# Mutating a nanobody against an Adhaeribacter anti-sigma factor antagonist

The surface in question was a mostly helical patch, edged by loops, on an anti-sigma factor antagonist from Adhaeribacter. It mixed hydrophobic side chains with small and polar residues.

Target sequence (possibly a single domain): MELYHEIKAQAYVLILSGNLDGNNTGEIDNILKKAVKSKKKNVLVDCRNLKYISSAGLGVFLSNLPAFKEKAINLIFYGLRPGVRKVFSYLGLDAILTIKDNLEEEQYDVALT

Starting nanobody: QVQLVESGGGLVQAGGSLRLSCAASGYTSSIFLMGWFRQAPGKEREGVAAMSWSGDLTLYADSVKGRFTISRDKGKNTVYLQMDSLKPEDTATYYCAAIFNSDDVEAARQWGQGTQVTVSS

Modelled complex:
């Protein structure tokens, strides 16, 4: 599991690579807390290189959502691979979390290319 | 393991209201979220509303925001779904679900038996 971040004009971008499970939650929790303090109104989770996520792994994002909601910060997942998307669907979270196939680069000032 | 028992489904006219209940028993301390899914005939099961077991997070599908309210009785292991301004499109079998923090996806979710909600026009 590799974790990177980038700070853009209107977004804090979290980049996930590999497998996310209960063994990685501490590292993700720490960076989500930094993202809340960043004063950005959008936190974007780049999942294009995310191969696997467990409910324990996804749970770290959900446990931080109250702080995001309090500060009106949008949490957005994008680039989900089919296998990872199935986990979101299996847990019923695909209808209640913000998931996008692609980002509108102009909207978030994110240079993905 | 936990056991989930749903109640409160029924037949109601459009614009009406129903309140669903889900009682959880067993090893409830391991629950991370509780919530409601629904499945209409010929459609996939979809999430409707969820709340954290601590009570500080509530989540809703866009199709039900402003009409449905999820809540929990602090003195009981019971979650409620208040459904107001019901539409024929809300007709489905409603399932209570418990979601656990687990690295095993198959162990991460348990369902109740389902309760039918039918909204007539």
């Amino acid at each position: 599991m590799e974790l990177y971040h980038e700070i853009k004009a209107q977004a804090y971008v979290l980049i996930l690579s590999g497998n996310l499970d209960g063994n990685n939650t501490g590292e993700i929790d720490n960076i989500l807390k930094k993202a809340v303090k960043s004063k950005k109104k959008n936190v974007l989770v780049d999942c294009r290189n995310l191969k696997y996520i467990s409910s324990a792994g996804l749970g770290v994002f959900l446990s931080n959502l109250p702080a995001f909601k309090e500060k009106a910060i949008n949490l957005i997942f994008y680039g989900l691979r089919p296998g990872v998307r199935k986990v979101f669907s299996y847990l019923g979270l695909d209808a209640i979390l913000t998931i996008k196939d692609n980002l509108e680069e102009e909207q978030y000032d994110v240079a993905l290319t | 393991q936990v056991q989930l028992v749903e109640s409160g489904g029924g037949l109601v006219q459009a614009g009406g209201s129903l309140r669903l209940s889900c009682a959880a028993s067993g090893y409830t301390s391991s629950i991370f979220l509780m919530g409601w899914f629904r499945q209409a005939p010929g459609k996939e099961r979809e999430g409707v509303a969820a709340m954290s077991w601590s009570g500080d997070l509530t989540l809703y599908a866009d199709s039900v925001k402003g009409r449905f309210t999820i809540s929990r009785d602090k003195g009981k292991n019971t979650v409620y779904l208040q459904m107001d301004s019901l539409k024929p499109e809300d007709t489905a079998t409603y399932y209570c679900a418990a979601i656990f923090n687990s690295d095993d996806v198959e162990a991460a979710r348990q369902w109740g038996q389902g309760t039918q909600v039918t909204v007539s026009s």

All structures and outcomes here were computed, and none was checked by experiment. Numbering runs sequentially along each chain, without an antibody scheme. Each round mutated the incumbent, the best design so far. The start had no reliably predicted pose.

## Round 1: R109T

Shortening the binder's CDR3 arginine to threonine gave a predicted loss. Neither version docked convincingly, so no contacts could explain it.

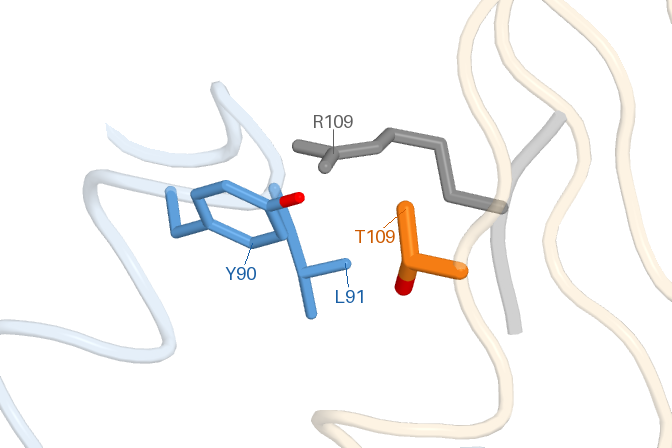
R109T near target Tyr90 and Leu91, with the old side chain gray, the new one orange and target residues blue. Each close-up shows one of several predicted models, with close polar atoms joined by dashes; the discussion ignores those that don't recur across predictions.

## Round 2: D56I

With isoleucine replacing this CDR2 aspartate, computed binding went down. The pose remained uncertain, leaving the cause unclear.

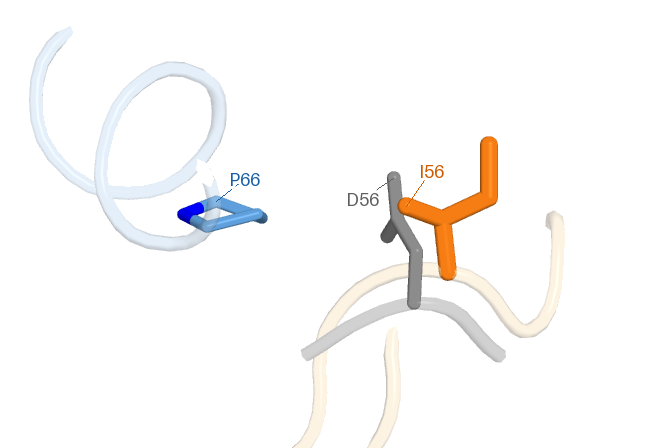
D56I beside target Pro66.

## Round 3: T58Y+S102T

Tyrosine in CDR2 and threonine in CDR3 together brought a predicted gain and became the incumbent. A credible pose emerged: binder Tyr58 hydrogen-bonded through backbone to target Lys69, and binder Thr102 paired backbone to backbone with target Ser55 and Ala56. Neither mutation could take sole credit.

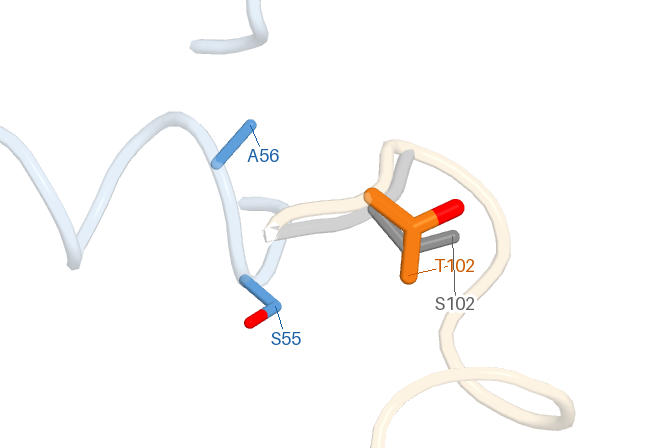
S102T with target Ser55 and Ala56.

## Round 4: N101L

Computed binding rose sharply with leucine at this CDR3 position, and the mutation was kept. Both side chains rested on target Ala56, but leucine probably suited that methyl group better than a polar amide did. Binder Asp56 and Leu57 also reached target Pro66 and Lys69, respectively, and binder Thr102 added a bond to target Ser55, while the Tyr58 bond disappeared.

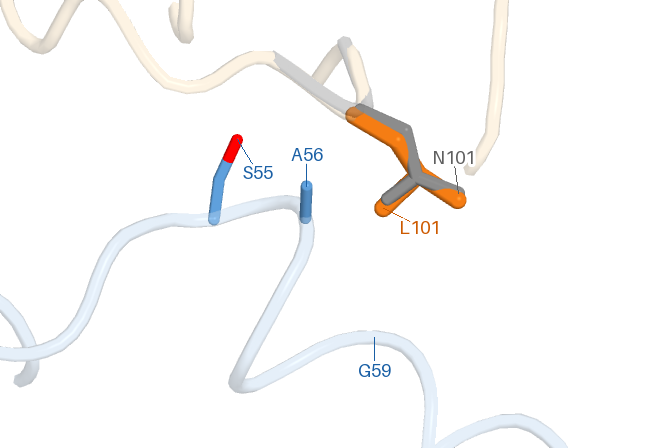
N101L with target Ser55, Ala56 and Gly59.

## Round 5: T102S

Returning to serine left computed binding essentially unchanged, so threonine stayed. The backbone bonds to target Ser55 and Ala56 survived, suggesting that the methyl group mattered little here.

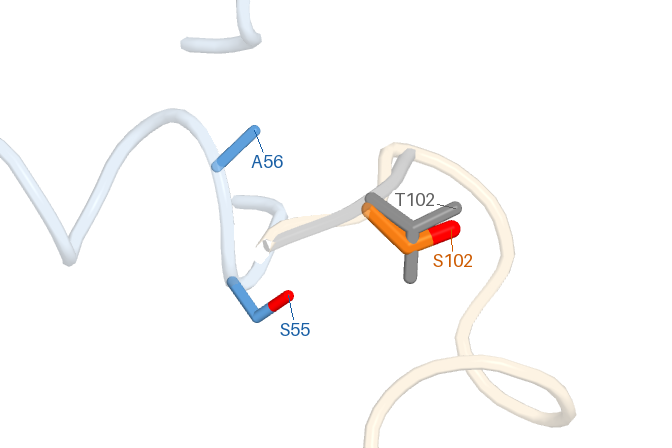
T102S against target Ser55 and Ala56.

## Round 6: F32E

Glutamate in place of this CDR1 phenylalanine produced a predicted loss. The ring had covered target Gly59 and Leu62, whereas glutamate found no stable partner. A charge was probably a poor fit for that nonpolar stretch of helix.

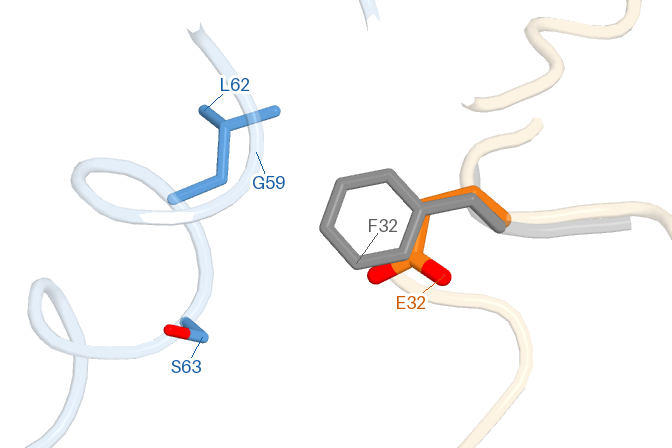
F32E near target Gly59, Leu62 and Ser63.

## Round 7: D56N+Y58T+L59G+V105P

These three CDR2 mutations and one in CDR3 yielded a predicted gain, and all were carried forward. Binder Leu59 had leaned on target Ile96, which glycine only grazed. Binder Leu33 and Ala50 now packed against Ile96, and binder Tyr60 formed a backbone pairing with target Ala95. Removing the leucine plausibly let these surfaces close together, though the four effects were entangled.

Binder Asn56 and Thr58 touched the target only lightly. Binder Pro105 kept valine's backbone bond to target Tyr90 but not its packing.

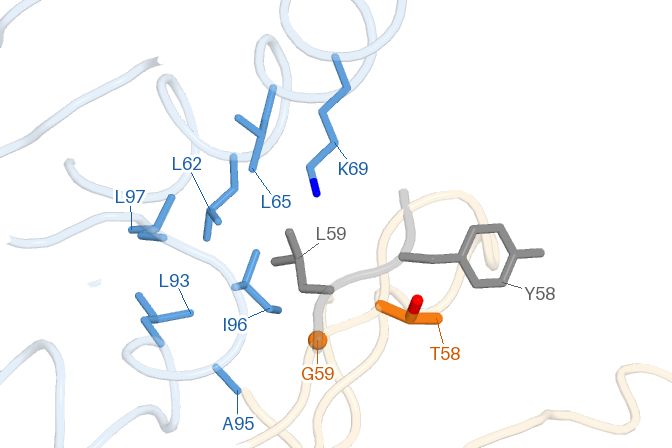
L59G and Y58T near target Leu65, Lys69, Ala95 and Ile96.

## Round 8: L33R+L57N+L101Y+R109E

Changing all three CDRs this way caused a large predicted loss, and no dependable pose remained. Three binder leucines had covered the target: Leu33 on Ile96, Leu57 on Leu65, Pro66 and Lys69, and Leu101 on Ala56 and Gly59. Charged, polar or bulkier replacements probably disrupted that packing, though the charge reversal beside target Tyr90 may also have contributed.

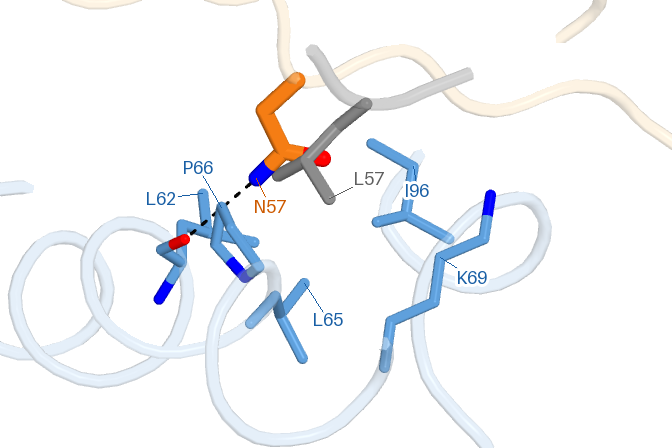
L57N with target Leu65, Pro66 and Lys69.

## Round 9: L57I+G59Y

Computed binding fell steeply with this CDR2 pair. Isoleucine gave up leucine's hold on target Leu65, Pro66 and Lys69. Tyrosine lay against target Ala95 and Ile96, but binder Leu33, Ala50 and Tyr60 lost their contacts there. Either the altered branching or the added bulk could have been responsible.

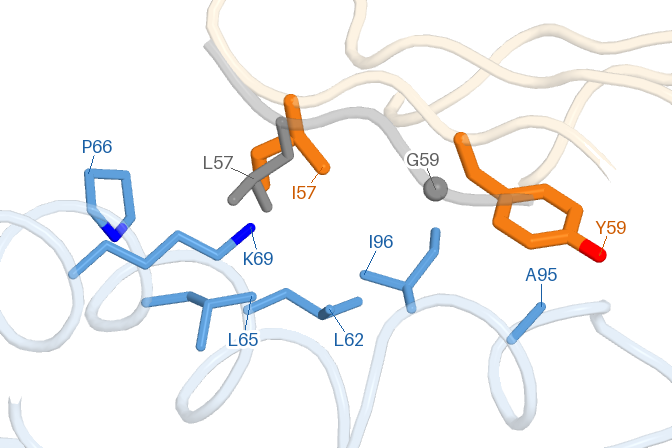
L57I and G59Y near target Leu65, Pro66, Ala95 and Ile96.

## Round 10: T58I+G59E

A large predicted loss followed these neighboring CDR2 mutations. Binder Glu59 made a salt bridge to target Lys69, and binder Ile58 added a backbone bond to it. However, binder Leu33 left target Ile96, and binder Leu57 left target Pro66 and Lys69. The exposed polar contacts apparently could not repay the lost packing.

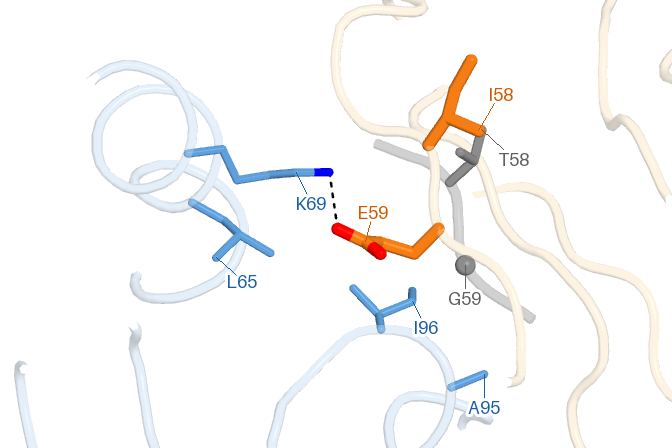
G59E and T58I with target Lys69 and Ile96.

## Round 11: I99P

Proline at this CDR3 position sent computed binding far down. Isoleucine had packed against target Leu91, and the variant had no trustworthy pose. Proline may have both removed that packing and distorted the loop.

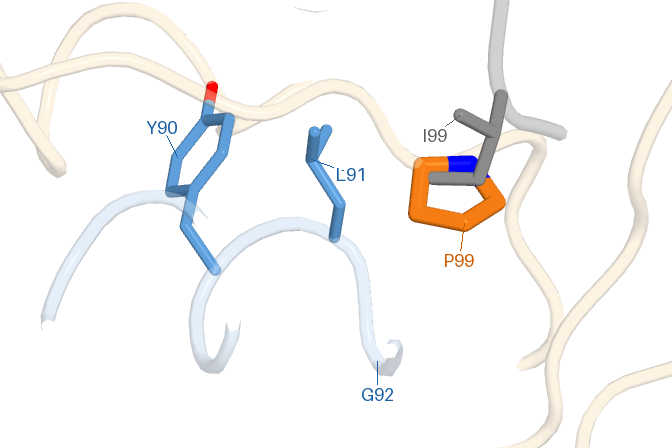
I99P near target Tyr90, Leu91 and Gly92, with the variant laid onto the earlier design's pose.

## Round 12: N56D+G59L+A107G+R109V

Two CDR2 reversions plus two CDR3 mutations came out as a predicted loss. Binder Leu59 regained target Ile96, apparently displacing the Leu33, Ala50 and Tyr60 contacts. Binder Val109 kept arginine's packing on target Tyr90 without its hydrogen bond. Binder positions 56 and 107 made little or no contact either way.

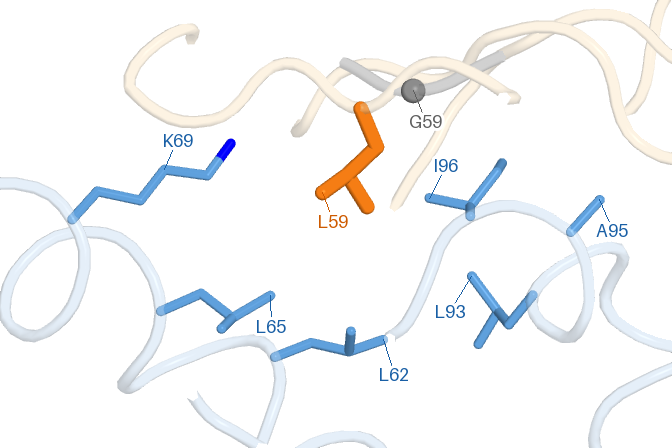
G59L among target Leu65, Ala95 and Ile96.

## Round 13: F32Q+A50Y+N56W+T102V

This set, spanning all three CDRs, lowered computed binding greatly. Binder Tyr50 spread across target Leu91, Gly92, Ala95 and Ile96, and binder Trp56 rested on target Pro66. But binder Gln32 abandoned target Leu62, binder Val102 lacked threonine's bonds to target Ser55, and the Tyr60 pairing vanished. The added aromatic contact did not appear to compensate.

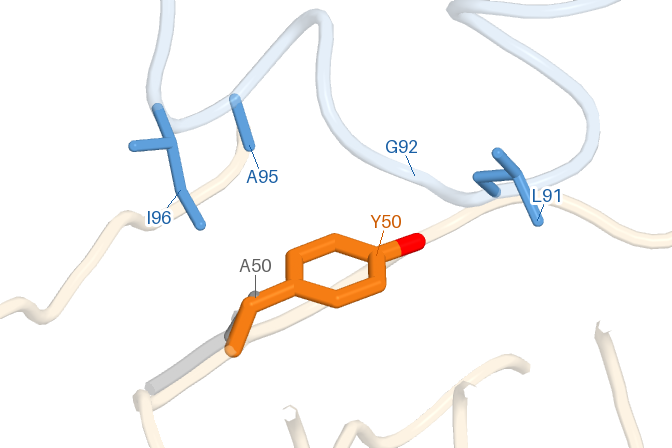
A50Y against target Leu91, Gly92, Ala95 and Ile96.

## Round 14: N56D+G59L+T102S+R109V

Computed binding dropped with these CDR2 and CDR3 mutations. Binder Ser102 preserved the backbone bonds, while Asp56 and Val109 behaved as in round 12. Binder Leu59 touched target Leu65 and Ile96, and the Leu33, Ala50 and Tyr60 contacts were again missing, making leucine a likely suspect.

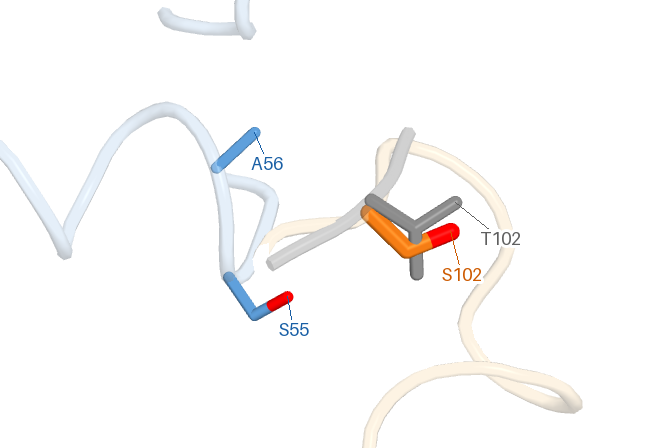
T102S beside target Ser55 and Ala56.

## Round 15: R109V

On its own, this CDR3 valine made no real difference to computed binding, and arginine was retained. Packing on target Tyr90 persisted, while the hydrogen bonds to it from binder positions 109 and 105 were lost. Those bonds therefore seemed dispensable.

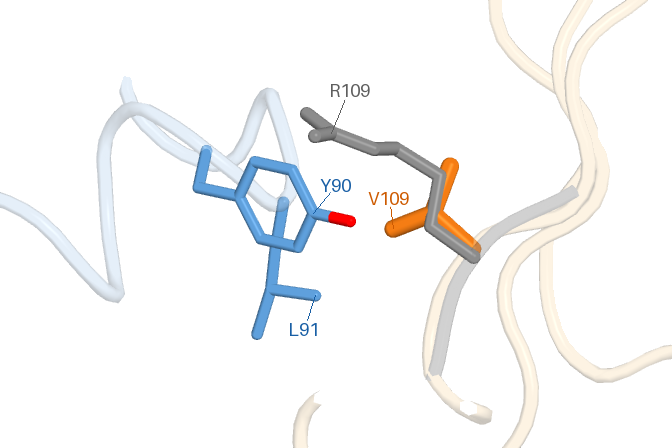
R109V with target Tyr90 and Leu91.

## Round 16: G59M

Methionine alone at this CDR2 position meant a predicted loss. It reached target Ile96, but binder Leu33 and Ala50 lost that residue, and binder Tyr60 lost target Ala95. This isolated mutation supported the inference that a sizable side chain here obstructed better contacts.

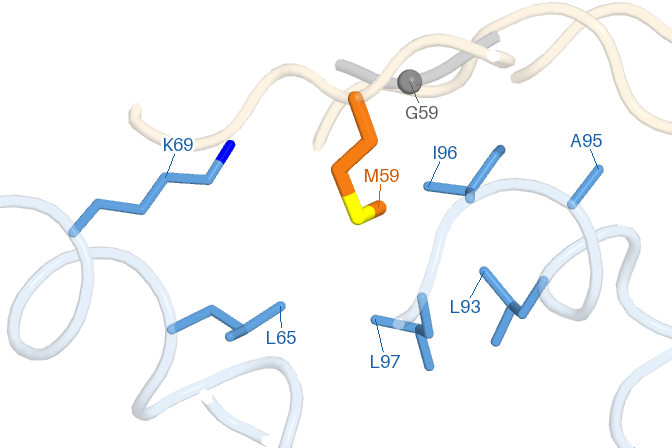
G59M near target Leu65, Ala95 and Ile96.

## Round 17: R109P

The predicted loss from this CDR3 proline was large. It packed on target Tyr90 and Leu91, but binder Ile99 came off Leu91, and binder Leu101 came off target Gly59. The Tyr90 hydrogen bonds also went, but valine had shed those harmlessly, so a distorted loop was the likelier cause.

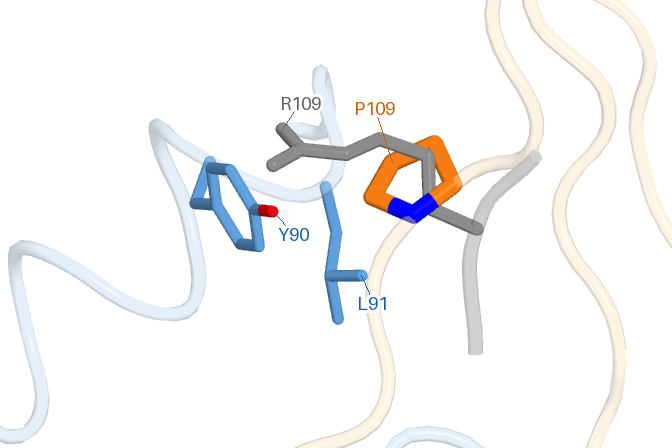
R109P against target Tyr90 and Leu91.

## The best design

The round 7 incumbent finished on top, with a confidently modelled interface and far better predicted binding than the start. It carried D56N+L59G+N101L+S102T+V105P, with position 58 back at its original threonine.

Final sequence: QVQLVESGGGLVQAGGSLRLSCAASGYTSSIFLMGWFRQAPGKEREGVAAMSWSGNLTGYADSVKGRFTISRDKGKNTVYLQMDSLKPEDTATYYCAAIFLTDDPEAARQWGQGTQVTVSS

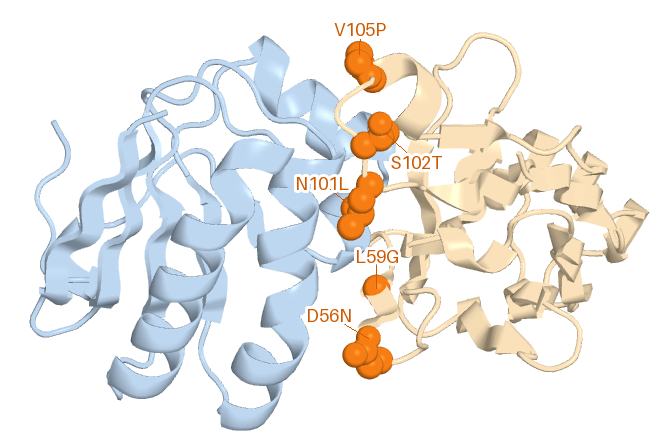
The whole final complex, with the target pale blue, the binder pale orange and side chains that differ from the start as orange spheres.

## What this target wants

The predictions favored hydrophobic side chains on the target's helices. The clearest cases were binder Leu101 over target Ala56 and Gly59, binder Phe32 on target Leu62, and binder Ile99 on target Leu91. Binder Leu57 against target Leu65, Pro66 and Lys69 fitted the pattern, though it was never mutated alone.

Near target Ala95 and Ile96, the models preferred glycine at binder position 59, apparently leaving room for Leu33, Ala50 and the Tyr60 backbone.

The polar edge was held by CDR3. Threonine or serine at binder position 102 bonded through backbone to target Ser55 and Ala56, and binder Asp103 hydrogen-bonded to target Gly22, Tyr52 and Ser54, despite the nearby like charge of target Asp21. Binder position 109 accepted arginine or valine against target Tyr90.

The predictions disfavored proline at binder positions 99 and 109, bulk at 59, glutamate at 32, and trading hydrophobic packing for an exposed salt bridge.